# Editing a nanobody against SepF

The target is the actinomycete cell division protein SepF: MGDTDRVVKTLHPQNYQDVYYVGDYYRQGNAVLMDLSGVPGSEATQLVDFAAGLVVARGGEMQRVAPRVFLLSHPEQQS

The starting binder is a nanobody (VHH): EVQLVESGGGLVQPGGSLTLSCAASGFTFSDYLMAWYRQAPGKKRELVAGILRSGIAFYADSVKGRFTISRDNAKNSVYLQMNSLRAEDTAVYYCAATEPTEIRADKVAYWGQGTLVTVSS

Folding the sequences together gives this model.
């Protein structure tokens, strides 16, 4: 069993204003699991848009891992 | 058929300005994150600026304050206003469209053919 697990921060933004702390955790080098389960559809779209811009700006990736859950990762974490 | 067609590249003096345009067809433009990338000789392609479906823009640190990205969904077009140009801005500039729900490092949904910008005395 490997000890090199990457650090993933699971975040539950409740509204679009919460984008700032999603961005802050991601910019610190964490992978972010962004769970939008409690978010209205229009705000969820805005949060996905923000996350997409955030990862594009830093050369990272974003994957939908469940209907309203997204994994934001960094290039180093692809290995 | 999907097309992204860049225009507006050319030769310009340091401190000068250019406006790049990208006309899109063959897909639902308003559903895509649009971006400009550039590639200088011997370097990897790098992000310059992007614009979300909502119109919110983001920029590489090297161009903040000098470049402005915008989009016009009615005209299926994205623009890059480049001011205060420097020699290091010399590159082929590419228009790109990406689905905002899945971002892969080596995958952009669509690329343009590129337009050359040369900044030289």
């Amino acid at each position: 069993m490997g000890d090199t697990d990457r650090v993933v921060k699971t975040l539950h933004p409740q509204n679009y204003q919460d984008v700032y702390y999603v961005g802050d955790y991601y910019r610190q080098g964490n992978a972010v699991l962004m769970d939008l389960s409690g978010v209205p559809g229009s705000e969820a779209t805005q949060l996905v848009d923000f996350a997409a811009g955030l990862v594009v700006a830093r050369g990272g990736e974003m994957q939908r891992v469940a209907p309203r859950v997204f994994l934001l990762s960094h290039p180093e974490q692809q290995s | 058929e999907v097309q992204l067609v860049e225009s507006g590249g050319g030769l310009v003096q340091p401190g000068g300005s250019l406006t790049l345009s990208c006309a899109a067809s063959g897909f639902t433009f308003s559903d895509y994150l649009m971006a400009w990338y550039r590639q200088a000789p011997g370097k990897k392609r790098e992000l310059v600026a992007g614009i979300l479906r909502s119109g919110i823009a983001f920029y590489a640190d090297s161009v903040k304050g000098r470049f402005t990205i915008s989009r016009d969904n009615a005209k299926n077009s994205v623009y890059l206003q480049m001011n205060s140009l420097r020699a290091e801005d010399t590159a082929v500039y590419y228009c790109a469209a990406t689905e905002p729900t899945e971002i892969r490092a080596d995958k952009v949904a669509y690329w343009g053919q590129g337009t050359l910008v040369t900044v030289s005395s």

The site on SepF pairs a helix, bearing acidic Asp49 and a nonpolar patch from Ala52 to Ala57, with a strand bearing Glu61 and Met62. Numbering is sequential along each chain, not by an antibody scheme. All structures and outcomes here are computed, not measured.

Each variant edits the incumbent, the best nanobody so far, and its edits carry forward only if it takes over that role.

## 1. D106H

Asp106 in CDR3 has no steady target contact. Does D106H do anything to binding at all?

Yes, it is predicted to weaken it. The variant cannot be placed reliably on SepF, so contacts offer no explanation.

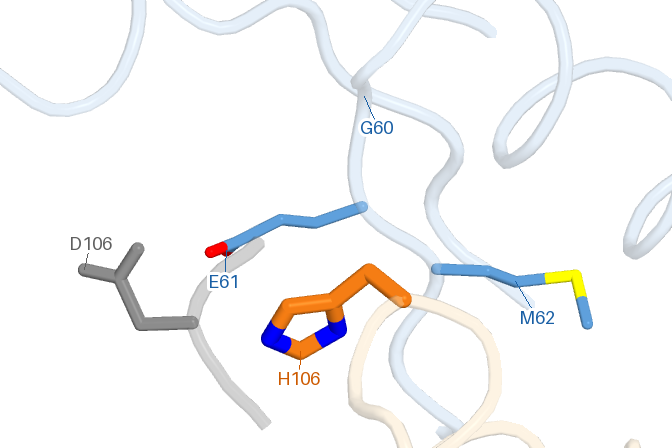
D106H overlaid on the incumbent's pose, with the old side chain gray, the new orange, and target Gly60, Glu61 and Met62 blue. Dashes in these pictures mark polar contacts in a single prediction; the text counts only contacts that most of the models share.

## 2. R53Q, F58G, R104K

Arg53 and Arg104 form salt bridges with target Asp49 and Glu61 respectively, while Phe58 covers target Gly53, Val56 and Ala57. What happens to binding in this variant?

It is expected to go down. The pose is uncertain, but losing a positive charge and an aromatic ring could both contribute.

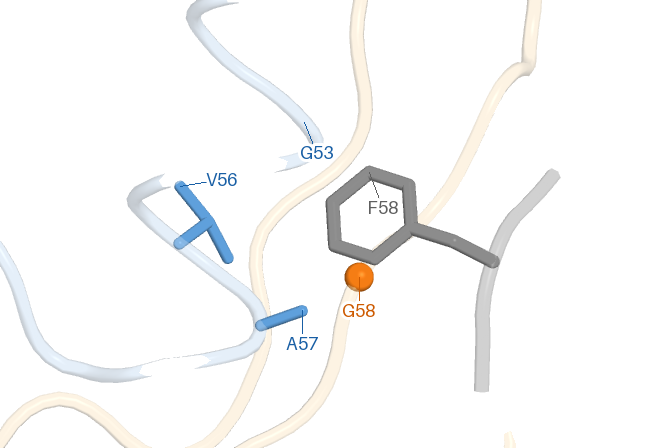
F58G beside target Gly53, Val56 and Ala57.

## 3. L33Y, E102V

Leu33 in CDR1 rests on target Ala52, and Glu102 in CDR3 grazes target Met62. Would these edits tighten or loosen the grip?

Loosen it greatly, by prediction. No dependable pose emerges. Tyrosine may crowd the helix, though neither edit is tested alone.

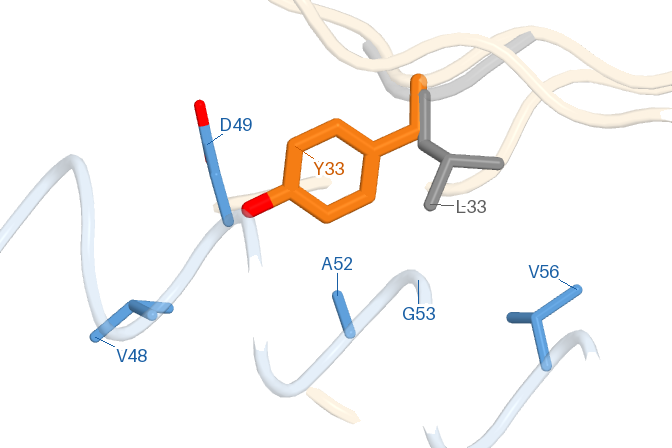
L33Y overlaid on the incumbent's pose, near target Asp49, Ala52 and Val56.

## 4. F58T

Phe58 in CDR2 lies across target Gly53, Val56 and Ala57. How does F58T look for binding?

Poor; modelled binding deteriorates, and placement becomes uncertain. A helical glycine leaves room for a flat ring, which small, polar threonine probably cannot replace.

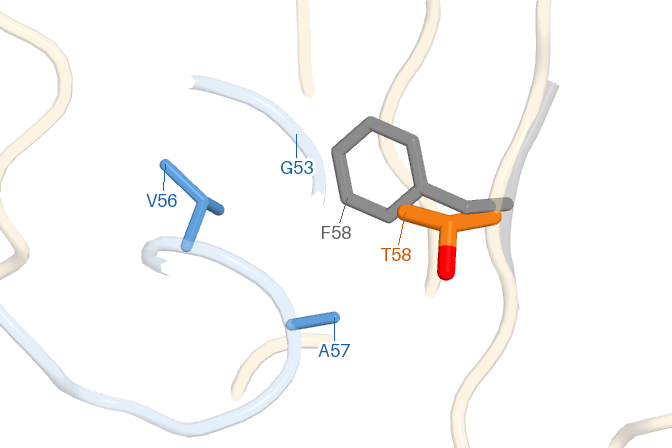
F58T overlaid on the incumbent's pose, near target Gly53, Val56 and Ala57.

## 5. I56V, P100Y

Ile56 in CDR2 brushes target Tyr16, while Pro100 in CDR3 skims target Val48, Asp49, Ala52 and Met62. Do these edits make the binder stick better?

No, predicted binding is worse, with no clear pose. Losing proline's rigidity might unsettle CDR3, but I56V could also matter.

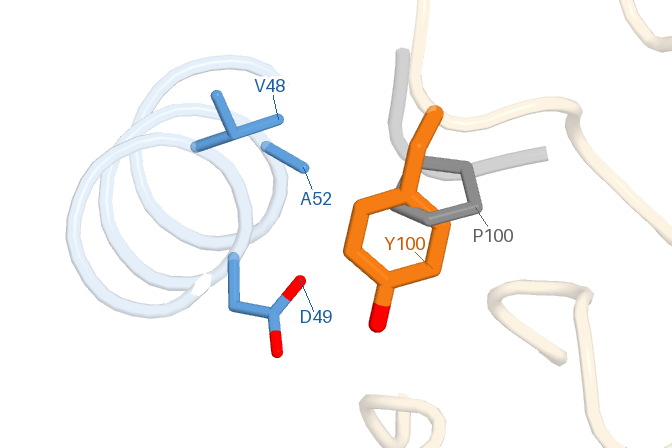
P100Y beside target Val48, Asp49 and Ala52.

## 6. S54H, I103N

Ser54 in CDR2 grazes target Asp49. Ile103 in CDR3 nestles among target Ala52, Val55, Val56, Glu61 and Met62, sharing a backbone hydrogen bond with the last. Does this variant hold on as well as before?

No, it is predicted to hold far less well. Its contacts are unresolved, but polar asparagine plausibly suits this mostly greasy pocket poorly.

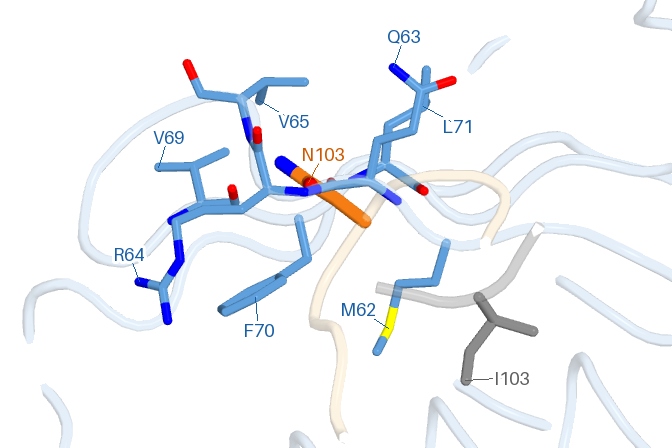
I103N overlaid on the incumbent's pose, near target Met62, Gln63, Arg64 and Phe70.

## 7. R53D, F58M, R104D

The two arginines pair with target Asp49 and Glu61, and Phe58 covers the target helix. Do these edits affect binding at all?

Yes, they sharply weaken computed binding, leaving no trustworthy pose. Placing aspartates opposite two acids probably turns attraction into repulsion.

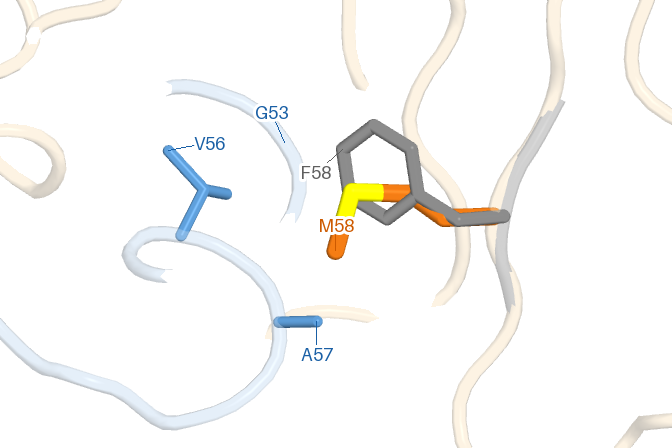
F58M overlaid on the incumbent's pose, near target Gly53, Val56 and Ala57.

## 8. S54Y, I103M, R104Y

Ser54 just reaches target Asp49, Ile103 fills the pocket between helix and strand, and Arg104 pairs with target Glu61. What happens to binding here?

It is predicted to fall steeply. No reliable complex is found, and the lost charge, flexible methionine and added bulk are all possible causes.

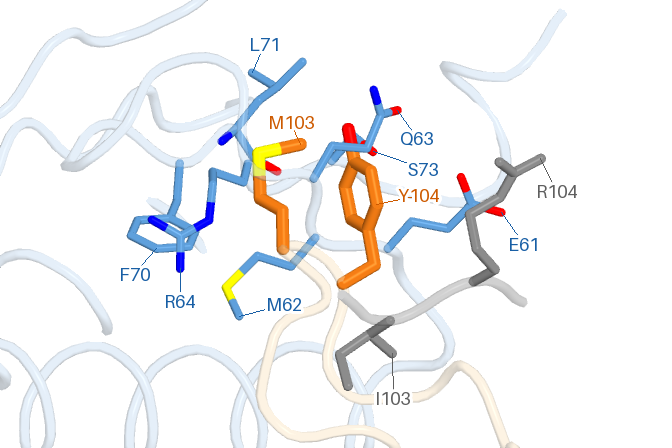
I103M and R104Y overlaid on the incumbent's pose, near target Glu61, Met62 and Phe70.

## 9. F58M

Phe58 sits against target Gly53, Val56 and Ala57. Would F58M alone tighten or loosen the grip?

Loosen it, in the prediction, and the pose is doubtful. Hydrophobicity without the ring seems insufficient. The loss is smaller than in variant 7, suggesting the aspartates added harm there.

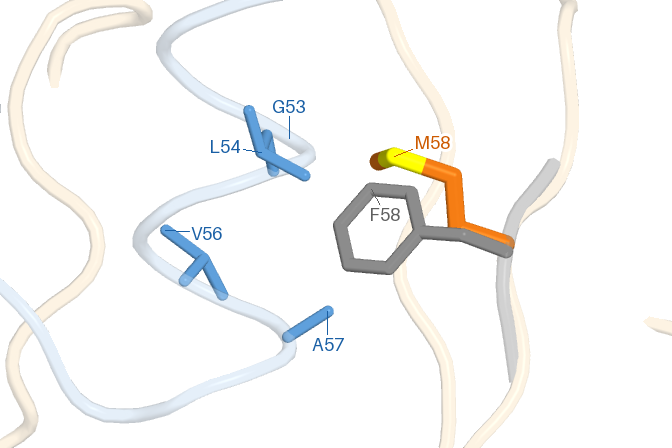
F58M overlaid on the incumbent's pose, near target Gly53, Leu54, Val56 and Ala57.

## 10. L52F, R53Y, R104K

Leu52 and Arg53 in CDR2 both press on target Asp49, the arginine forming a salt bridge, as Arg104 does with target Glu61. How does this combination look?

Very poor; predicted binding deteriorates sharply. Placement is unclear, but two rings may crowd the helix while leaving its acid unpaired.

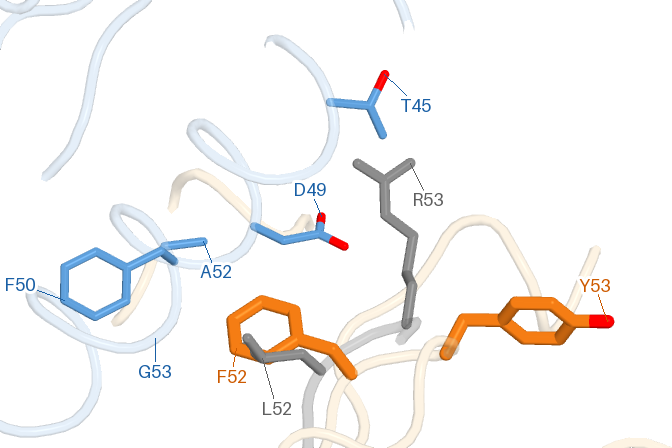
L52F and R53Y overlaid on the incumbent's pose, near target Thr45, Asp49 and Phe50.

## 11. V108L

Val108 in CDR3 makes no lasting target contact. Does V108L make the binder stick better?

Yes, predicted binding improves, and this becomes the incumbent. Leu108 has no steady contact either, and binder Ile103 stops touching target Glu61, so the contacts do not explain the gain.

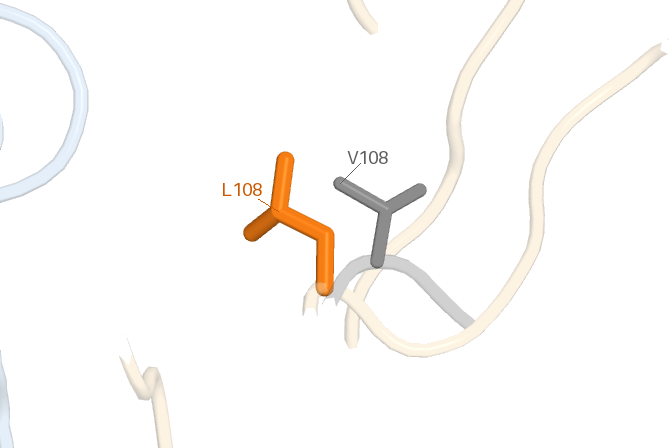
V108L, with no target residue close enough to draw.

## 12. R53S

Arg53 leans on target Asp49 and forms a salt bridge with it. Does the R53S variant still hold on as well?

No, it is expected to hold less well. Ser53 hydrogen-bonds to the same acid, which apparently cannot replace arginine's charge and packing.

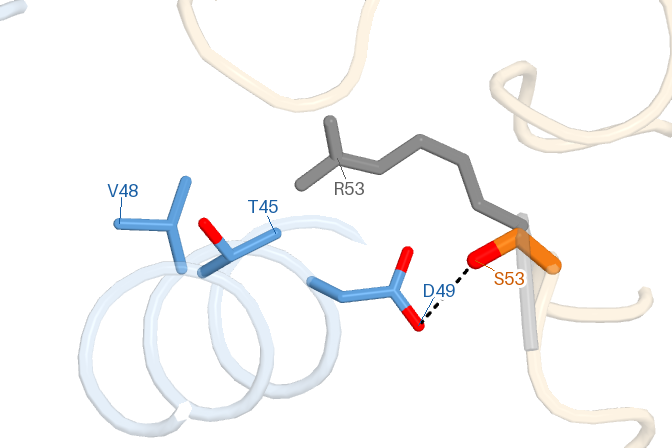
R53S beside target Thr45, Val48 and Asp49.

## 13. L52F

Leu52 rests against target Asp49. Does L52F by itself do anything to binding?

Yes, it greatly weakens predicted binding, and no convincing pose remains. The space against the helix is probably too tight for phenylalanine, which could also account for variant 10.

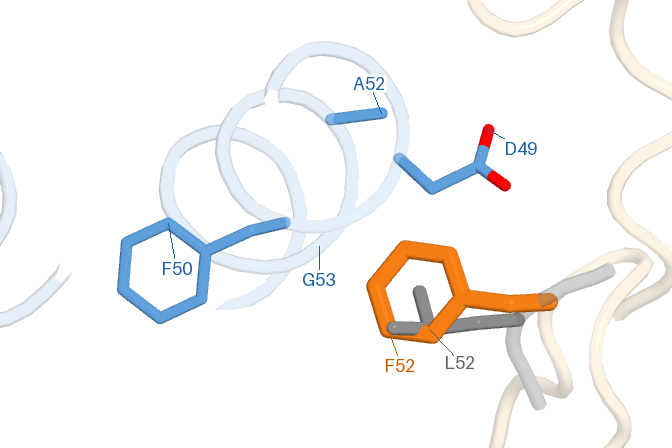
L52F beside target Asp49, Phe50, Ala52 and Gly53.

## 14. I56M, I103F, D106Q

Ile56 brushes target Tyr16, Ile103 contacts target Ala52, Val55 and Val56, and Asp106 now lies near the like-charged target Glu61. What happens to binding in this variant?

It is computed to drop a long way. The contacts cannot be established, but phenylalanine may overfill the pocket, outweighing any relief of repulsion.

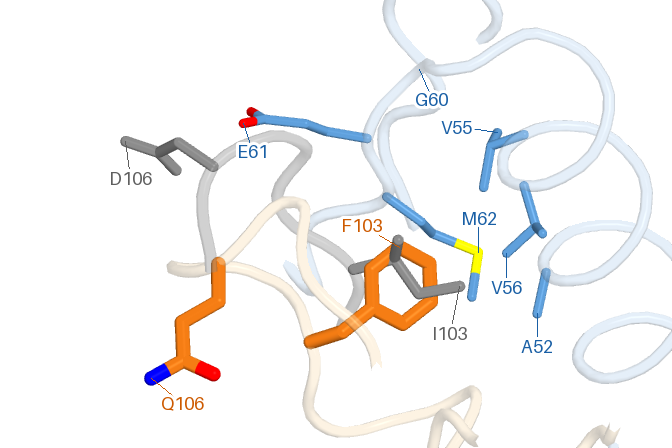
I103F and D106Q beside target Ala52, Val55, Glu61 and Met62.

## 15. I103V, D106H, K107N

Ile103 occupies the pocket, Asp106 sits near target Glu61, and neighboring Lys107 has no steady target contact. Would these edits tighten or loosen the grip?

Tighten it, by prediction, and all three join V108L in the incumbent. Val103 retains target Ala52, Val55 and the backbone bond to Met62. His106 touches target Gly59 and hydrogen-bonds to its backbone. Binder Arg104 gains packing against target Glu61, and binder Ala105 against target Val56 and Gly59.

A smaller anchor and one less acid may let CDR3 settle closer. Since D106H alone hurt the starting design, any benefit from it seems to depend on its neighbors.

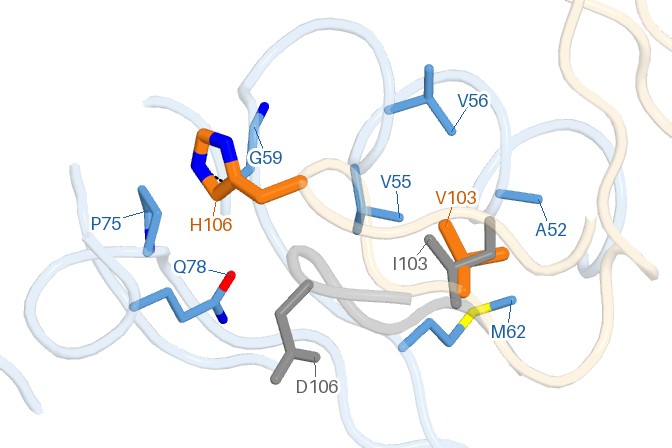
I103V and D106H beside target Ala52, Val55, Gly59 and Met62.

## 16. L52F, F58Y, L108F

Leu52 meets target Asp49, Phe58 covers the helix around target Gly53, and Leu108 now grazes target Val56. How do these edits look for binding?

Very poor; modelled binding deteriorates greatly, without a settled pose. L52F, already harmful alone, is the likeliest cause and obscures the other two.

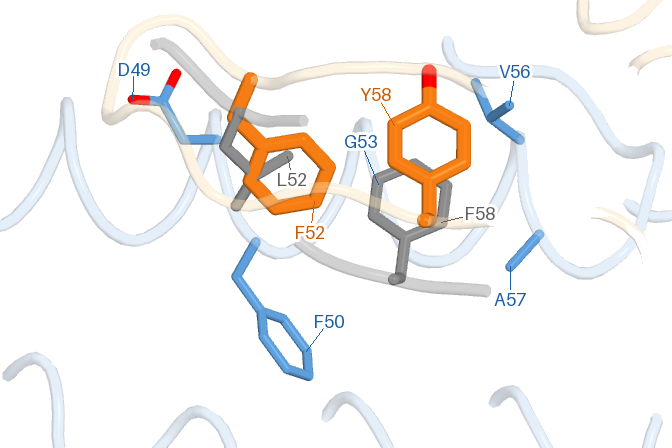
F58Y and L52F beside target Asp49, Gly53, Val56 and Ala57.

## 17. S54N, A109D

Ser54 lightly touches target Asp49, while Ala109 in CDR3 has no regular target contact. Does this pair make the binder stick better?

Yes, computed binding improves, and both edits enter the incumbent. Neither new residue contacts SepF steadily, leaving the gain unexplained.

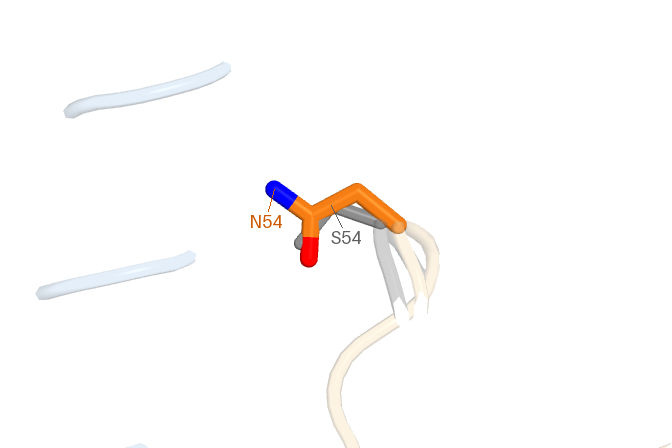
S54N, with no target residue close enough to draw.

## 18. P100F, T101W, E102Q

In CDR3, Pro100 skims the target helix and Met62, and Thr101 rests on target Phe70. Glu102 meets target Gln63 and hydrogen-bonds to the backbone of target Arg64. Does this variant hold on as well as before?

No, its predicted hold is far weaker. Phe100, Trp101 and Val103 touch target Val48, Phe70 and Met62 respectively, but Gln102 loses both of the glutamate's contacts and only grazes target Met62. The large rings may displace the loop from the strand.

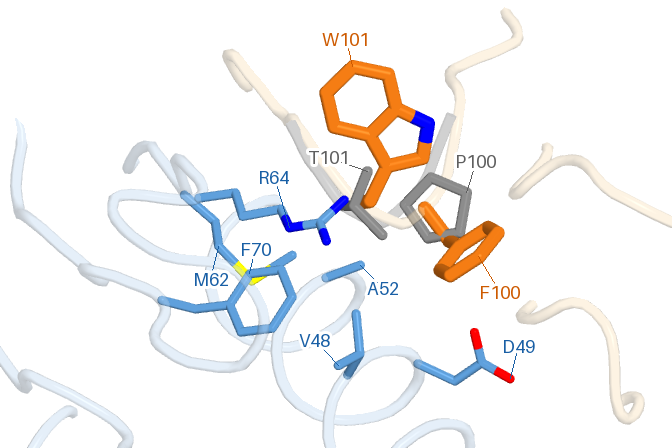
T101W and P100F beside target Val48, Met62, Arg64 and Phe70.

## 19. I56L, A57S, D109A

Ile56 brushes target Tyr16, while binder Ala57 in CDR2 and Asp109 lack steady target contacts. Do these edits do anything to binding?

Yes, they are predicted to weaken it. The edited positions' contacts stay the same, and framework Leu47 gains one with target Ala57, so contacts do not explain the loss. Undoing A109D may contribute.

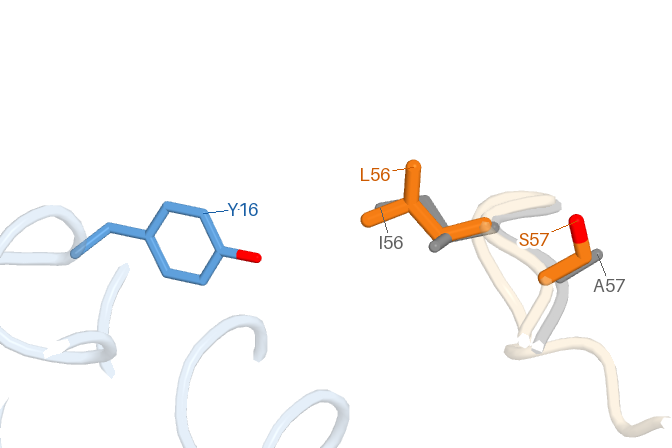
I56L and A57S with target Tyr16.

## Which design comes out best?

Variant 17 does, carrying S54N, I103V, D106H, K107N, V108L and A109D. It has a confidently modelled interface and is predicted to bind far better than the start.

Its sequence is: EVQLVESGGGLVQPGGSLTLSCAASGFTFSDYLMAWYRQAPGKKRELVAGILRNGIAFYADSVKGRFTISRDNAKNSVYLQMNSLRAEDTAVYYCAATEPTEVRAHNLDYWGQGTLVTVSS

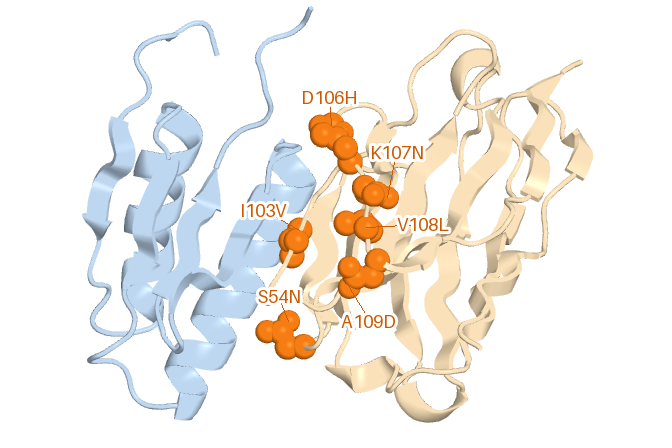
The final complex, with SepF pale blue, the nanobody pale orange, and side chains that differ from the start as orange spheres.

## What does SepF want from a binder?

Along the target helix, the predictions favor a positive Arg53 opposite target Asp49, medium-sized leucines at binder positions 33 and 52, and the ring of Phe58 over target Gly53, Val56 and Ala57.

In CDR3, they favor a compact, branched hydrophobic residue at 103, bonded through its backbone to target Met62. Thr101, Glu102 and Arg104 engage the target's strands, while small Ala105 and polar His106 hydrogen-bond to the backbones of target Gly60 and Gly59.

They disfavor phenylalanine at binder position 52, losing the charge at 53 and losing the ring at 58. With less certainty, because those edits come in groups, they also disfavor acids facing target Asp49 or Glu61, a polar residue at 103, and bulky aromatics at 33, 100, 101 or 103.